Researcher: A tryptophan on a loop marks this site on the target, a TIGR04076 family protein from Clostridium.

The target sequence is: MSGDRKFRLTVKEVVKNDCPAGHKVGDTFEFGRGCPEGLCITAFHAVYPLVLPFWCNAGIPWEKDKNKVKVTCPDSNSLVTFELENLSDNVDK

The starting minibinder is: SSMFAKELKELSKNHPDVARVLKDAHDEVVRQAKKDPDAAKLLKNVQGQVYSLNVLQKKFGTVSPAPVAAVKSRGEIIARNVKKLN

Predicted complex (target, then binder):
Amino acid sequence: MSGDRKFRLTVKEVVKNDCPAGHKVGDTFEFGRGCPEGLCITAFHAVYPLVLPFWCNAGIPWEKDKNKVKVTCPDSNSLVTFELENLSDNVDK
Amino acid sequence: SSMFAKELKELSKNHPDVARVLKDAHDEVVRQAKKDPDAAKLLKNVQGQVYSLNVLQKKFGTVSPAPVAAVKSRGEIIARNVKKLN
């Protein structure tokens, strides 16, 4: 029951120069309770606050799809933009 | 947007120092986006950071220090780094 949290993070755009950690458009990272292997720690730190609403079974109210949100790594050399998707089961069932 | 303003006001009730940091980050992103539109991509981060703490506050009646510190740090980093785009 309490292990059904699932998220997907996808690189959607590298806005500036190449990412120093090597992240490229199309790269995906799936995770739940554990941190995803291979994700840059700076990027994870930027994404972390947006996982929390999903963990609390809240949608993202300003998004068309309330289970998705764009989050941009603030490394000014690259500005890698990710899409975070909530794939968790509905725990209220 | 008006939703951001409402969420920021809500955050200020319990975490006024974080709300100030995130407001300042928002305003700096807006200022830099006039010079480099790519900076606008960071507006969603700030909006989400405010919302995240408000969701935790509503669900649990309080927010643990670690998420509060992380969100404050993210706001400070955004404000500093967005200036480097120009």

How do they meet?

Modeller: All structures and outcomes here are computed, not measured. The binder's helix 3 runs across the site, meeting the target's Trp62 loop, its helical Pro49 and Pro53, and its strand residues Glu13 and Thr72. Binder helix 1 also reaches that loop, while helix 4 lies against target His45, Tyr48 and Pro74.

Researcher: What does Asn81Gln do in the binder's helix 4?

Modeller: It is predicted to be tolerated, with no real gain, so the starting design remains the current lead. Asparagine hydrogen bonds to the backbone of target Pro74. The longer glutamine still touches that proline but bonds to target Ser76 instead, apparently an even trade.

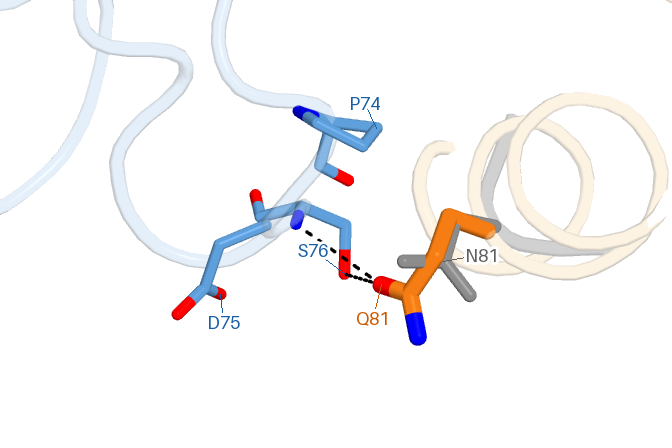
Asn81Gln is shown with the old side chain in gray, the new one in orange, and target Pro74, Asp75 and Ser76 in blue. Only one of the repeated predictions is pictured each time, with dashes for its possible hydrogen bonds; the text goes by what most predictions agree on, which may be fewer bonds.

Researcher: And Met3Ile, in helix 1?

Modeller: This change is also predicted to be tolerated, and the current lead stays. Methionine rests against target Pro61 and Trp62, whereas isoleucine reaches only Trp62. New contacts from binder Tyr51 to target Ile60 and from binder Phe60 to target Cys56 may compensate.

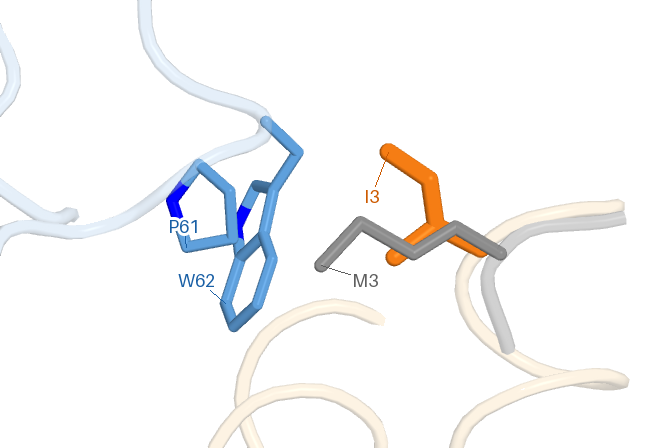
Met3Ile appears beside target Pro61 and Trp62.

Researcher: How does Ser52Ile fare in helix 3?

Modeller: It is predicted to be severely damaging and is dropped. Serine hydrogen bonds to the backbone of target Pro49 and sits against Pro53. Isoleucine touches target Leu50, Pro53 and Trp62 but cannot make that bond. Binder Val55 also loses target Pro53 and Ala58, suggesting that the added bulk disturbs how the helix sits.

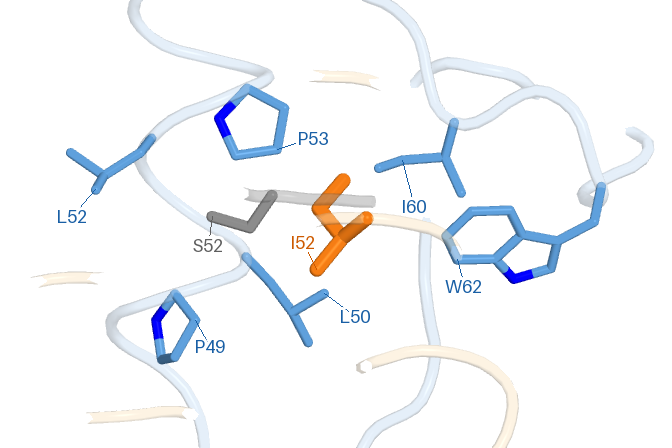
Ser52Ile is drawn among target Pro49, Leu50, Pro53 and Trp62.

Researcher: What about Met3Phe?

Modeller: That variant is predicted to be advantageous and becomes the current lead. Phenylalanine meets the same target residues as methionine, Pro61 and Trp62, and its flat, rigid ring plausibly fits their rings better. The gain comes despite a lost salt bridge between binder Lys44 and target Glu63.

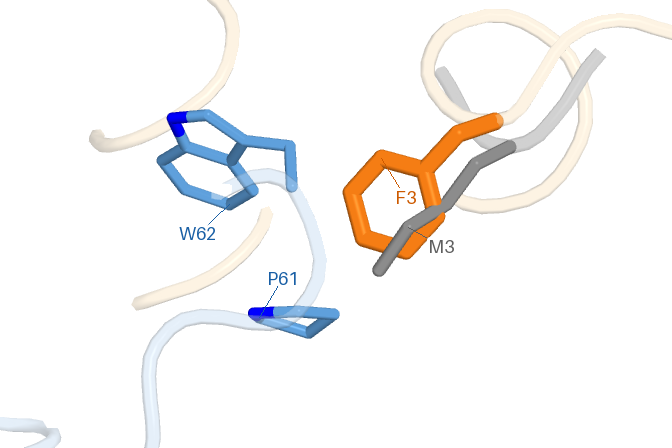
Met3Phe is shown with target Pro61 and Trp62.

Researcher: With Phe3 in place, what follows from Arg74Lys in helix 4?

Modeller: The swap is predicted to be tolerated, but is not kept. Both side chains lie against target His45 and Ala46. Lysine also touches Pro74 and hydrogen bonds to His45, as arginine does in some models. Binder Ala70 and Ser73 gain bonds to His45 too, perhaps offset by lost packing from binder Leu56 and Asn81.

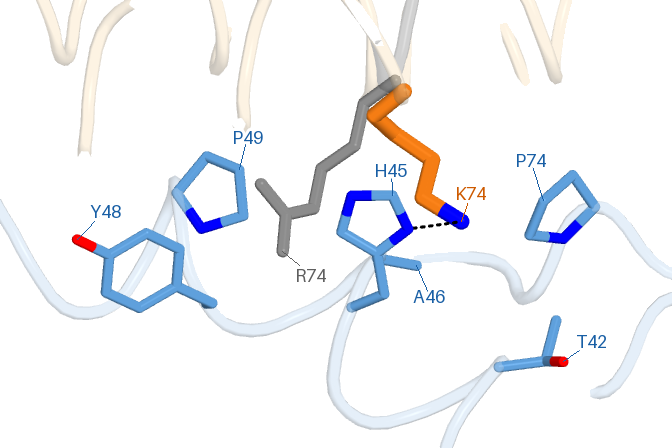
Arg74Lys appears with target His45, Ala46 and Pro74.

Researcher: And Val71Ile, a turn earlier on that helix?

Modeller: It is predicted to be tolerated, leaving the current lead unchanged. Either residue rests on target Pro49, and the extra carbon finds no new partner.

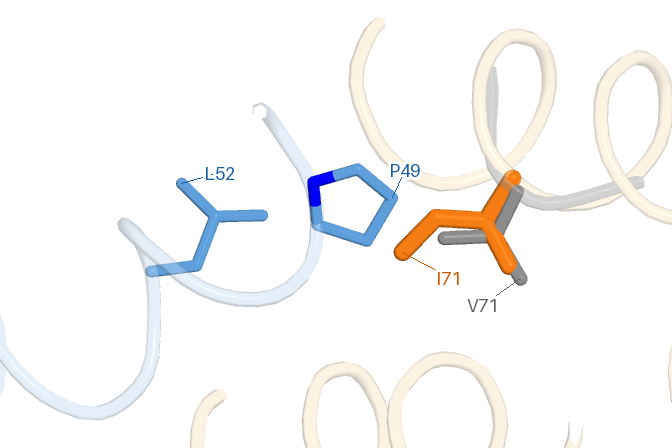
Val71Ile is drawn near target Pro49 and Leu52.

Researcher: What happens with Lys41Pro in helix 3?

Modeller: Proline there is predicted to be damaging, so lysine stays. Lysine forms a salt bridge with target Glu13 and lies along Val15 and Thr72, while proline only grazes Thr72. Proline also lacks the backbone hydrogen that helices use for bonding, which may add to the cost.

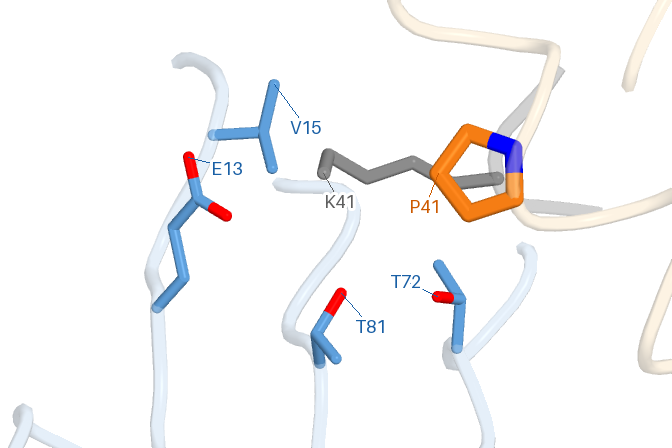
Lys41Pro is shown with target Glu13, Val15 and Thr72.

Researcher: And Phe3Pro, near the start of the binder?

Modeller: This too is predicted to be damaging, and Phe3 is retained. Proline makes no lasting contact with the target, giving up both Pro61 and Trp62. Binder Lys44 also leaves Trp62, and regaining its salt bridge to target Glu63 seems insufficient to compensate.

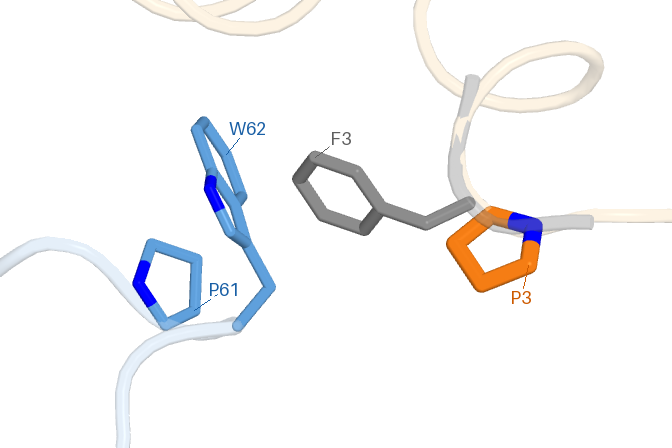
Phe3Pro appears alongside target Pro61 and Trp62.

Researcher: What does reversing a charge with Lys41Glu do?

Modeller: The reversal is predicted to be damaging and is set aside. Glutamate keeps the contacts with target Val15 and Thr72, and adds hydrogen bonds to Thr81 and the Thr72 backbone. However, it puts a negative charge beside target Glu13. Both replacements of Lys41 remove the salt bridge, which suggests that this pairing matters.

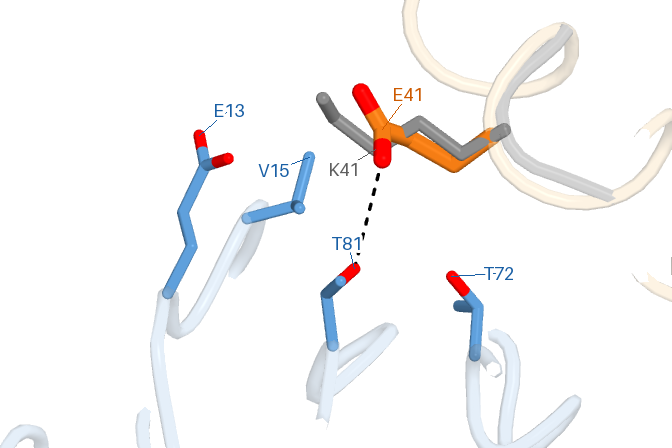
Lys41Glu is drawn with target Glu13, Val15, Thr72 and Thr81.

Researcher: How about Ile77Val in helix 4?

Modeller: The shorter side chain is predicted to be tolerated, without displacing the current lead. Valine reaches target Pro74 as isoleucine does, so the missing carbon appears dispensable.

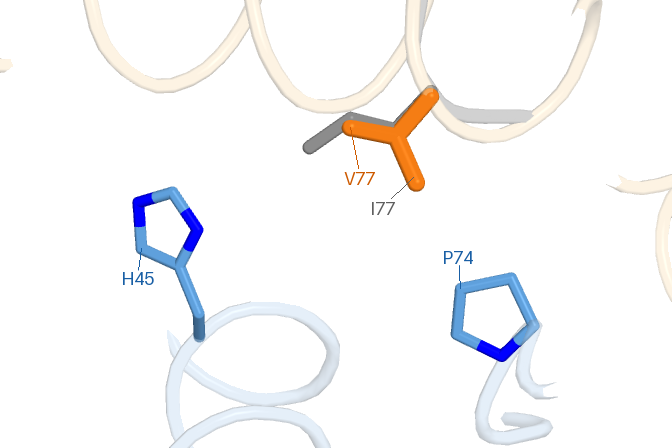
Ile77Val is shown near target His45 and Pro74.

Researcher: What comes of Tyr51His in helix 3?

Modeller: It is predicted to be very damaging, so tyrosine stays. Both rings touch target Pro53, Pro61 and Trp62 and hydrogen bond to the Gly59 backbone. Binder Lys44 shifts from target Trp62 to Glu63, but the contacts do not explain so large a loss. The smaller, more polar histidine may cover this nonpolar patch less well.

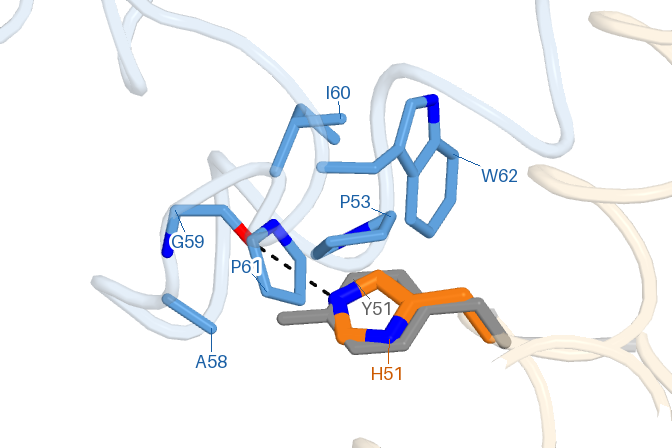
Tyr51His appears among target Pro53, Gly59, Pro61 and Trp62.

Researcher: And Ala70Ile, in helix 4?

Modeller: This change is predicted to be advantageous, and it joins Phe3 in the current lead. Alanine touches only target Tyr48, while isoleucine spans Tyr48 and His45. The larger hydrophobic side chain probably buries more of their surfaces.

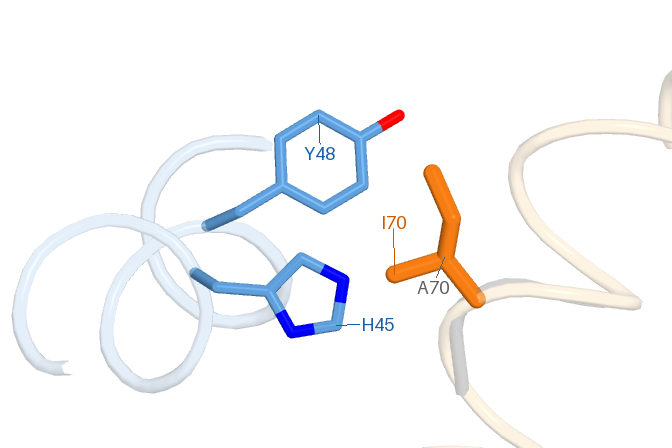
Ala70Ile is drawn beside target His45 and Tyr48.

Researcher: What is the effect of Lys44Arg in helix 3?

Modeller: Arginine is predicted to be tolerated, with too little difference to carry forward. Lysine leans on target Trp62, whereas arginine lies against target Lys70, exchanging one contact for another.

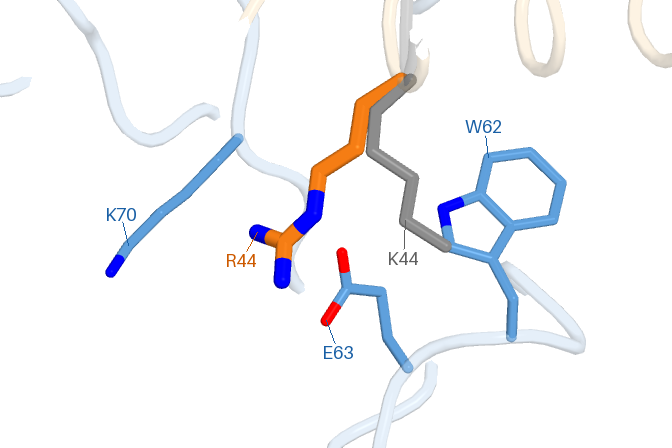
Lys44Arg is shown with target Trp62, Glu63 and Lys70.

Researcher: And Ser52Arg, further along that helix?

Modeller: That variant is predicted to be severely damaging and is discarded. Serine's hydroxyl, which bonds to the backbone of target Pro49, is gone, but the modelled complex is too uncertain to assign new contacts. Together with Ser52Ile, this suggests a need for small size, that hydrogen bond, or both.

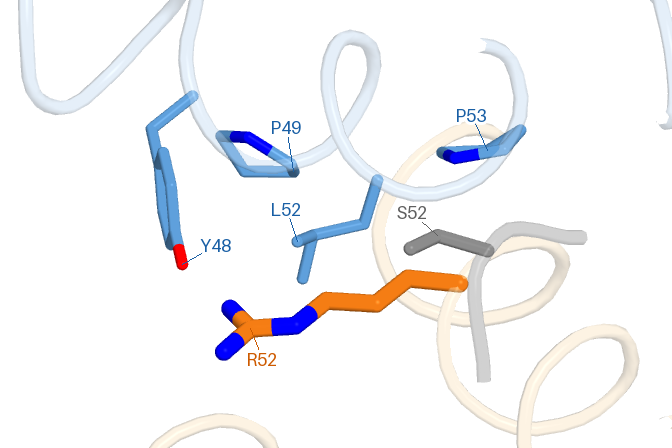
Ser52Arg appears with target Tyr48, Pro49, Leu52 and Pro53.

Researcher: How does Arg74Glu turn out in helix 4?

Modeller: Glutamate is predicted to be advantageous and enters the current lead. Like the arginine it replaces, it hydrogen bonds to target His45 and rests against His45 and Ala46. Packing on target Pro74 passes from binder Asn81 to Ile77. These contacts do not clearly explain the gain, though a carboxylate may suit the histidine better than positively charged arginine or lysine.

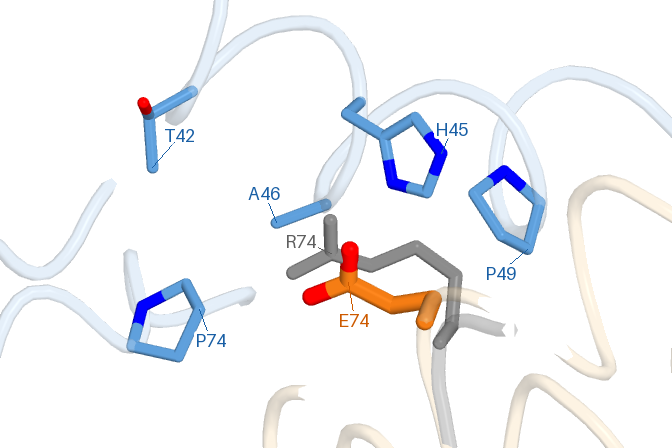
Arg74Glu is drawn with target His45, Ala46 and Pro74.

Researcher: What about Lys44Leu in helix 3?

Modeller: It is predicted to be tolerated, and the current lead keeps lysine. Leucine only brushes target Trp62 and Lys70, while binder Asn81 regains its packing against target Pro74. As with arginine, giving up lysine's firmer contact with Trp62 seems to cost little.

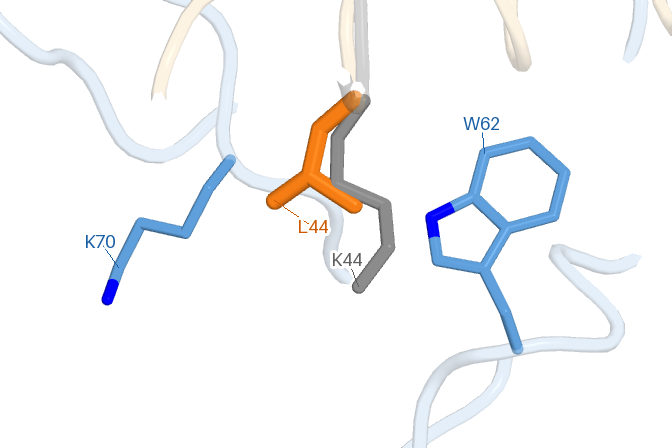
Lys44Leu is shown near target Trp62 and Lys70.

Researcher: Which design is best overall?

Modeller: The one carrying Met3Phe+Ala70Ile+Arg74Glu, which is predicted to be far better than the start and has a confidently modelled interface.

Its sequence is: SSFFAKELKELSKNHPDVARVLKDAHDEVVRQAKKDPDAAKLLKNVQGQVYSLNVLQKKFGTVSPAPVAIVKSEGEIIARNVKKLN

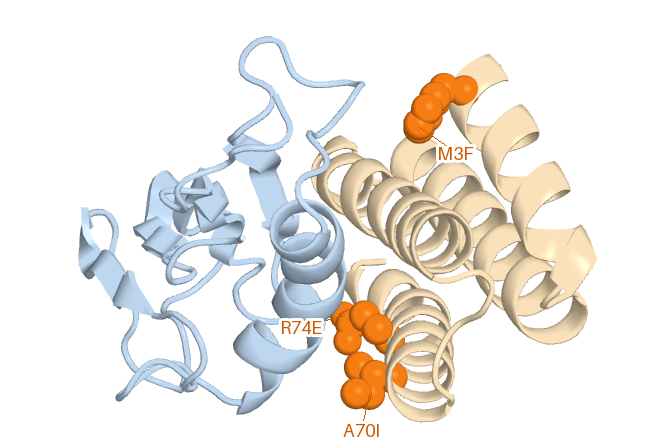
The final complex is shown with the target in pale blue, the binder in pale orange, and the side chains from Met3Phe+Ala70Ile+Arg74Glu as orange spheres.

Researcher: So what does this target want from a binder?

Modeller: On binder helix 3, the predictions favor tyrosine at 51 against target Pro53, Pro61 and Trp62, a small serine at 52 bonding to the Pro49 backbone, and a positive lysine at 41 opposite Glu13. Around that core, they favor an aromatic ring at binder position 3 against the Trp62 loop, a larger hydrophobic residue such as isoleucine at 70 across target His45 and Tyr48, and glutamate at 74 beside His45.

Binder positions 44, 71, 77 and 81 accept the changes tried without predicted benefit. The predictions argue against bulky residues at 52, histidine at 51, proline at 3 or 41, and a negative charge facing target Glu13. Extra contacts alone are a poor guide, since Ser52Ile and Lys41Glu both add some while sacrificing a specific polar interaction, and both are predicted to be damaging.